Mutating a minibinder against a UBP-type domain protein

The target was a UBP-type domain-containing protein from Tylenchina, possibly a single domain of it: MADQPGTSSGITSSSNGFIEPLFAVHPLPECPHLNQVKDVPSLGIDARVKCGKCDNVGENWICLGCYEVHCGRHVNEHALYHFLETEHAMALSLADLSVWCYVCDSYVHNDVLTPAKRVAHISKFGCDIGE

The starting design was a 74-residue minibinder: GSRYLIVYDKELDTTYNLFIYEYEENGLYKAKVRSIARKKNGEVSETKVTFEAKDKETLEKMVQDYIKNLPLQQ

Folding the sequences together gives this model.
Amino acid sequence: MADQPGTSSGITSSSNGFIEPLFAVHPLPECPHLNQVKDVPSLGIDARVKCGKCDNVGENWICLGCYEVHCGRHVNEHALYHFLETEHAMALSLADLSVWCYVCDSYVHNDVLTPAKRVAHISKFGCDIGE
Amino acid sequence: GSRYLIVYDKELDTTYNLFIYEYEENGLYKAKVRSIARKKNGEVSETKVTFEAKDKETLEKMVQDYIKNLPLQQ
């Protein structure tokens, strides 16, 4: 069974520079599935859109392969099911803007992800990073 | 420059996504730090803080101290 984003089993720890109970989480700087990431749709990203399979707003994930939005593990886990159905591995959290790869079972951060993160950040907060 | 960090608090089962933007303005070193906490129950909170100092070492210490005390910022 593949781990979901935010599970304790998917988090690796580093004690360098941190005091318990805090651990650094180091997103993978590269991932084979980055090639699945598509351009942000011209209409952008709406951080408040409801899940495509239920009425949930909040704690949703947007697929970076097709930009469909589905709820996370604390709701109905439709984002996990979307991955299982489509094999689209990469999703961006509309809650905290992290990116998860379901195949690598890890957070990922890479320059390829920056456009989607920037658009989502503006939608969620009304400003860009550094503003 | 921009930095991005993820920090996990094992006791609170809380993940912090930190967006740090450091720059120079008017002879000062400055930082804007946005922290997004995502808790196990799905709750999300956000903090935004700014720091400034006359030298880089002091600024970086302020940022690192803030990161070390993330659970106390919520």

The binder's first strand and following loop paired, backbone to backbone, with target P21, F23 and V25. The rest of its sheet covered target D96 and L97 and reached H121 and F125 on a target helix. All structures and binding outcomes here were computed predictions, not measurements. Each mutant of the binder was compared with the baseline, the best design up to that point.

1. F19->E was predicted to bind more weakly. On the binder's second strand, the phenylalanine had rested against target L97 and I129. Glutamate kept I129 but lost L97, and the binder shifted, probably because a carboxylate suited this nonpolar patch poorly.

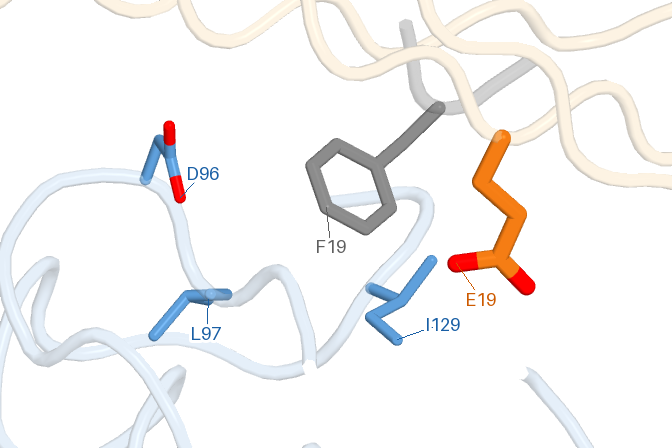
F19->E near target D96, L97 and I129, with the old side chain gray, the new one orange and target residues blue. Only one of the repeated predictions is pictured each time, with dashes for its possible hydrogen bonds; a bond that most other predictions lack is treated as absent in the text.

2. With I36->K, predicted binding was much weaker. The third-strand isoleucine had lain against target D96 and F125, and the mutant could not be placed reliably. Lysine might have paired with D96, but burying its charge presumably cost too much.

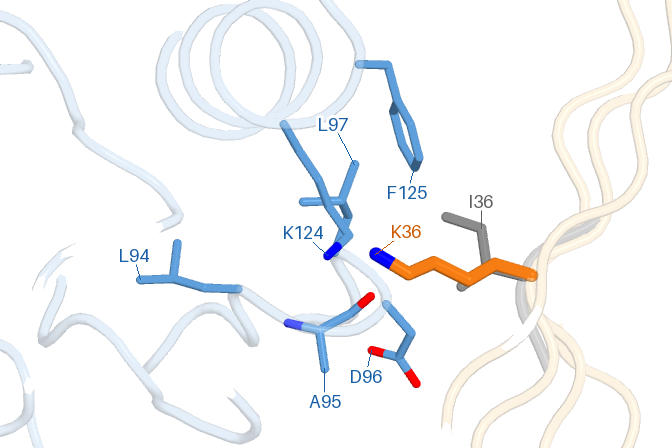
I36->K laid onto the baseline pose, beside target D96, L97 and F125.

3. The double mutant I36->F and P71->K was predicted to bind more tightly and became the baseline. F36 kept target D96 and F125 and also reached L97, while binder R38 gained a hydrogen bond to target S93 and binder F19 lost target I129. In the binder's helix, P71 had touched target L22, whereas K71 found no lasting partner. Better filling by the aromatic ring was a plausible cause, but neither mutation was tested alone.

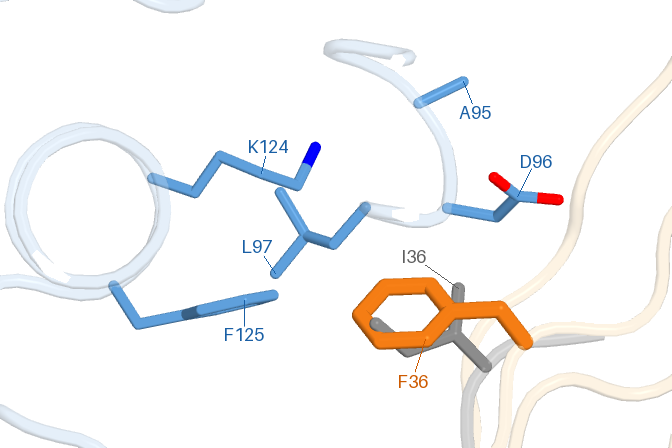
I36->F among target D96, L97 and F125.

4. E11->R, in the loop after the first strand, weakened predicted binding. Both side chains leaned on target P21, and binder F19 even recovered target I129, so the contacts did not explain the cost of reversing this charge.

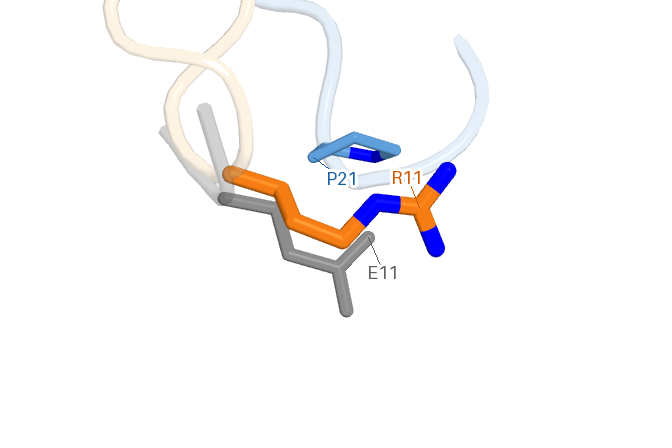
E11->R next to target P21.

5. The F19->M mutant was predicted to bind far more weakly. The baseline's ring had sat on target L97; with methionine, no dependable arrangement emerged. Hydrophobicity alone was apparently insufficient, suggesting a need for the ring's flat, rigid shape.

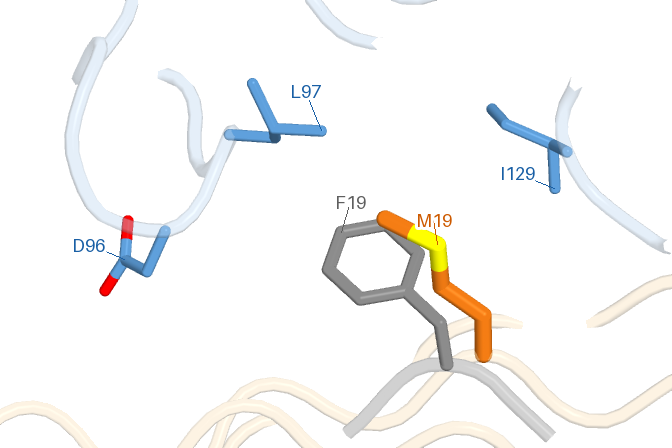
F19->M with target D96, L97 and I129.

6. For Y8->V, the prediction was much weaker binding. This first-strand tyrosine had touched target S8 and made a backbone hydrogen bond with target F23. Valine could in principle keep that bond, so the mutant's uncertain placement pointed to a role for the larger side chain.

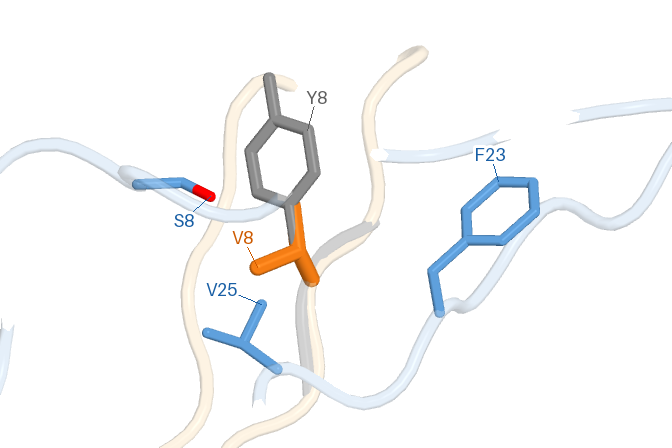
Y8->V near target S8, F23 and V25.

7. D9->W was also predicted to bind far more weakly. The aspartate had ended the first strand against target P21 and L22, and the mutant had no well-defined binding position. A bulky indole may have crowded the neighboring backbone pairing.

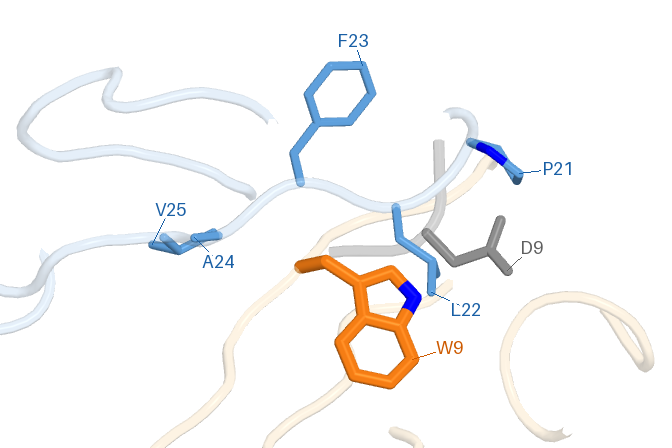
D9->W superimposed on the baseline pose, alongside target P21, L22 and F23.

8. Predicted binding fell sharply with Y4->D. Early in the first strand, the tyrosine had lain against target H109, and without it the complex was poorly defined. A short, charged aspartate probably could not replace the ring's broad packing surface.

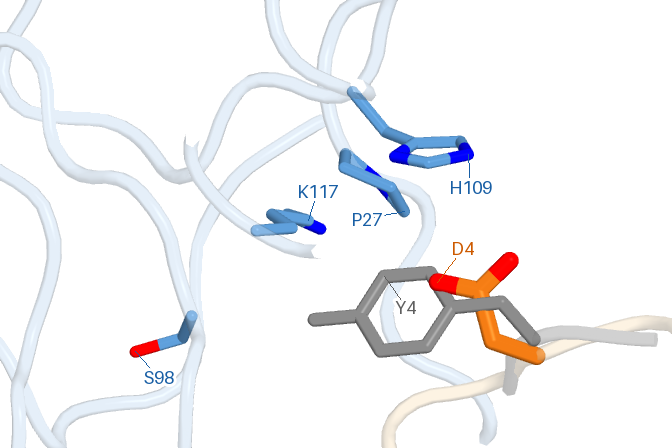
Y4->D laid onto the baseline pose, near target P27 and H109.

9. R38->H, on the third strand, was predicted to bind much more weakly. Arginine had formed salt bridges with target E59 and D96 and a hydrogen bond with target S93. The mutant could not be positioned with confidence, plausibly because histidine was too short and too rarely charged to serve this acidic patch.

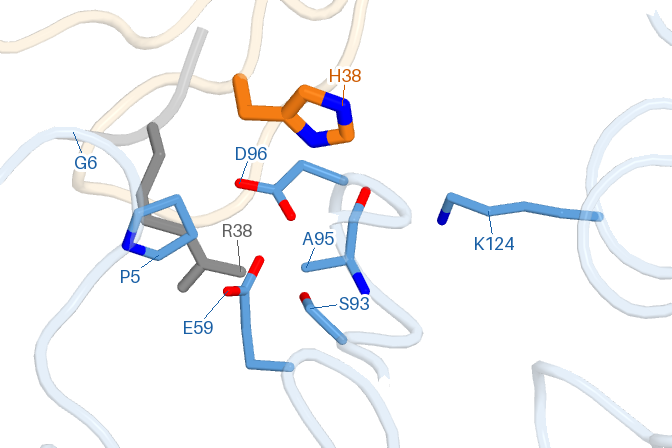
R38->H with target E59, S93 and D96.

10. Together, F36->H and I67->W gave far weaker predicted binding. F36 had covered target D96, L97 and F125, while I67 on the binder's helix had met target F18. A polar ring at 36 or excess bulk at 67 could have been responsible; no reliable complex remained to inspect.

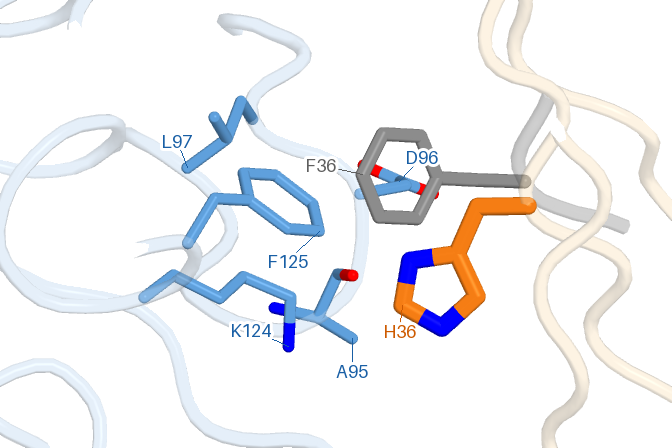
F36->H among target D96, L97 and F125.

11. E11->Y was predicted to bind more weakly. Like arginine earlier, tyrosine preserved the contact with target P21. Both substitutions removed a negative charge, which may have mattered, although the contacts offered no explanation.

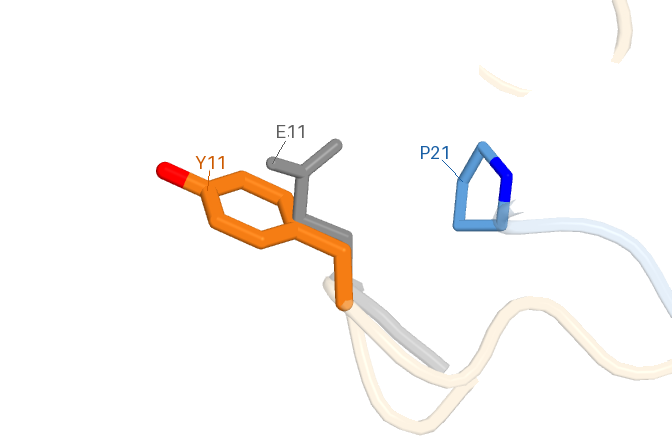
E11->Y beside target P21.

12. With T15->W, the binder was expected to bind much more weakly. The second-strand threonine had only grazed target Y107, yet replacing it left the binding geometry unresolved. Tryptophan may have lacked room, or the sheet may have missed a beta-branched residue.

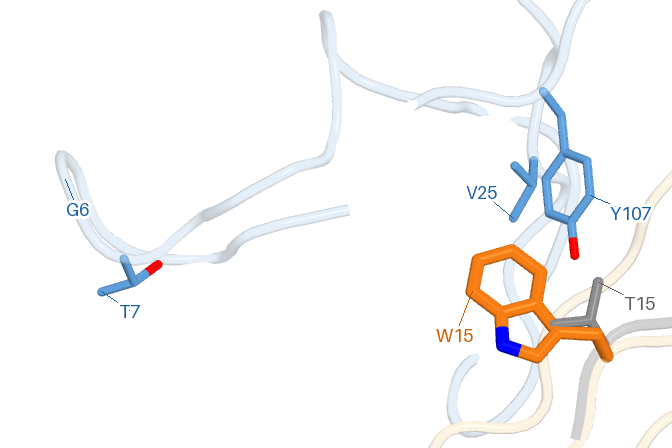
T15->W near target V25 and Y107.

13. Combining Y8->I with Y21->Q greatly weakened predicted binding. Y8 had contacted target S8 and F23, and Y21 on the second strand had rested on target G130. The mutant's position was uncertain, echoing the result with another beta-branched residue at 8, though losing the ring at 21 may have contributed.

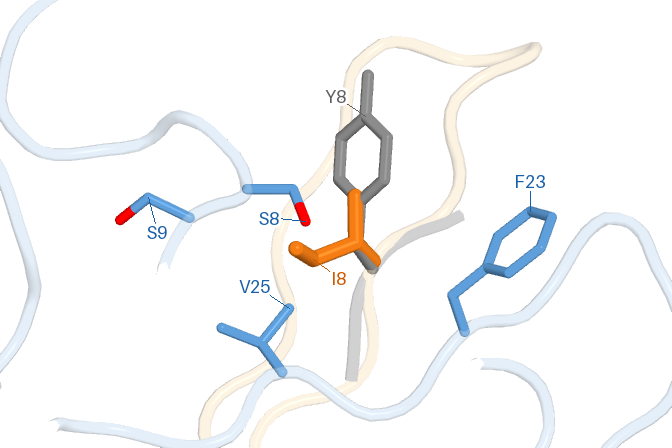
Y8->I overlaid on the baseline pose, with target S8, F23 and V25.

14. F19->E paired with V49->I was predicted to bind far more weakly. F19 had touched target L97, whereas V49 on the fourth strand had no persistent target contact. No trustworthy placement emerged. Earlier results made the glutamate the likelier cause, without clearing the isoleucine.

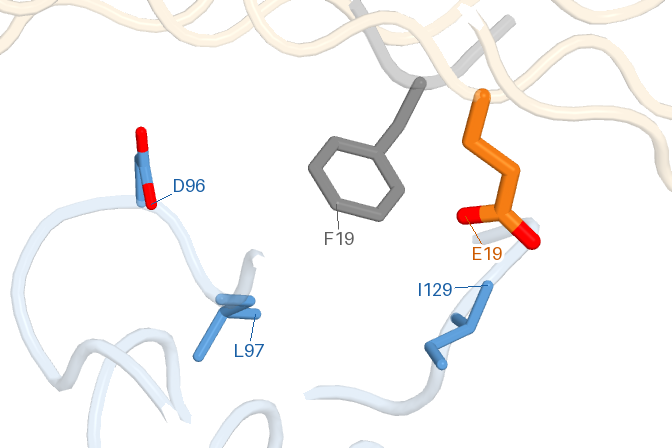
F19->E beside target D96, L97 and I129.

15. Much weaker binding was predicted for R38->Q with V44->M. R38 had bridged target E59 and D96, and fourth-strand V44 had fitted against target A95. The mutant had no convincing fit. Losing the positive charge was again a likely factor, but it could not be separated from the longer side chain at 44.

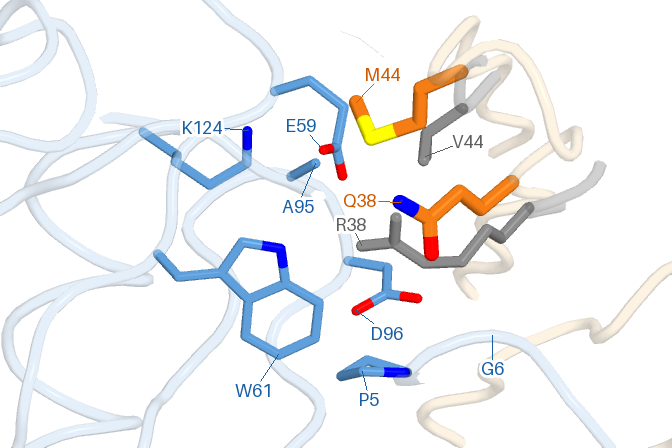
R38->Q and V44->M laid onto the baseline pose, near target E59, A95 and D96.

16. R34->I was predicted to bind more tightly and was carried forward. The third-strand arginine had hydrogen-bonded to target H121 and lain against both it and target F125; isoleucine kept only the packing with H121. Meanwhile, binder K48 reached target F125, and binder K32 gained a hydrogen bond to the backbone of target E131. Removing a long, positive side chain may have let these lysines settle closer.

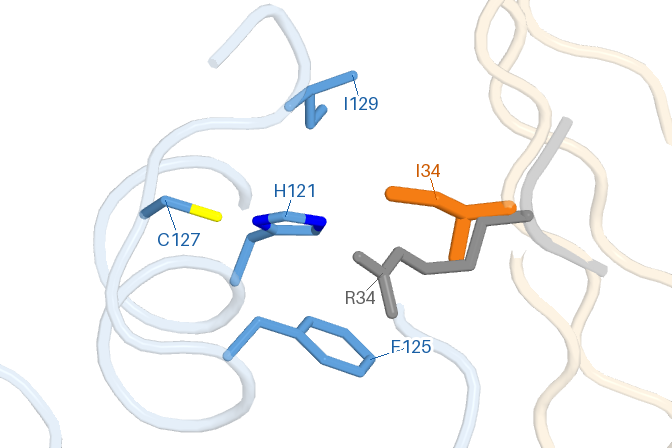
R34->I with target H121, F125 and I129.

17. I34->E tightened predicted binding further and became the baseline. Glutamate stayed against target H121 and restored a hydrogen bond to it, while the new contacts of binder K32 and K48 disappeared. Since both replacements outdid arginine, shedding its charge or length probably helped, with the carboxylate offering the histidine a better partner than isoleucine had.

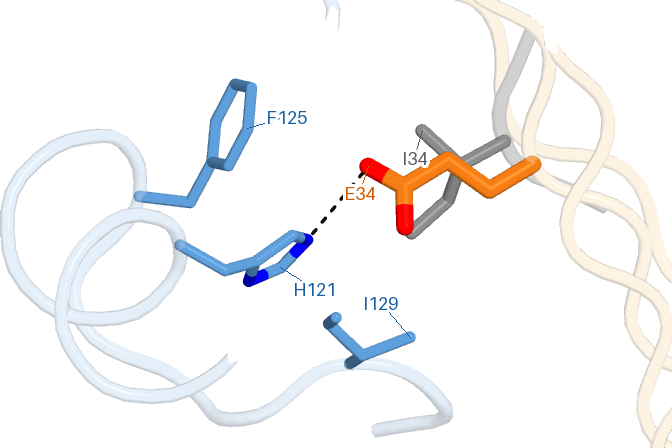
I34->E near target H121, F125 and I129.

The best design carried R34->E, I36->F and P71->K, and was predicted to bind far more tightly than the start, with a confidently modelled interface: GSRYLIVYDKELDTTYNLFIYEYEENGLYKAKVESFARKKNGEVSETKVTFEAKDKETLEKMVQDYIKNLKLQQ

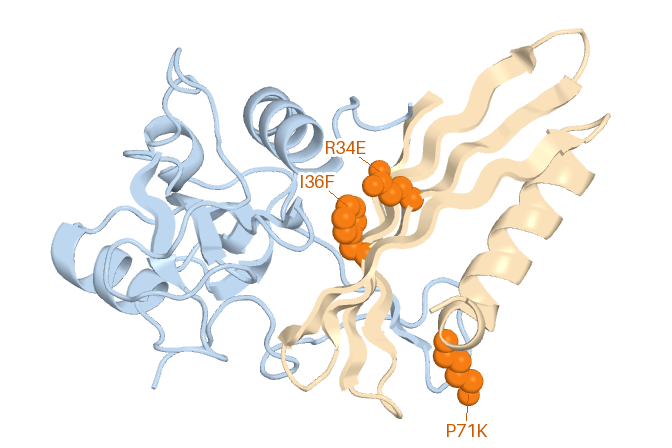
The final complex, with the target pale blue, the binder pale orange and side chains that differ from the start as orange spheres.

Against this target, the predictions favored a binder strand paired with the backbone from target P21 to V25, keeping tyrosines at binder positions 4 and 8 and the acidic D9 and E11. Across the binder's sheet, they favored phenylalanines at 19 and 36 over the patch around target L97 and F125, although F36 arrived only together with K71. They also preferred arginine at 38 facing target D96 and S93, and glutamate at 34 facing target H121. They argued against charge at binder positions 19 or 36, nonaromatic replacements at 4, 8 or 19, tryptophan at 9 or 15, arginine at 34, and giving up the arginine at 38.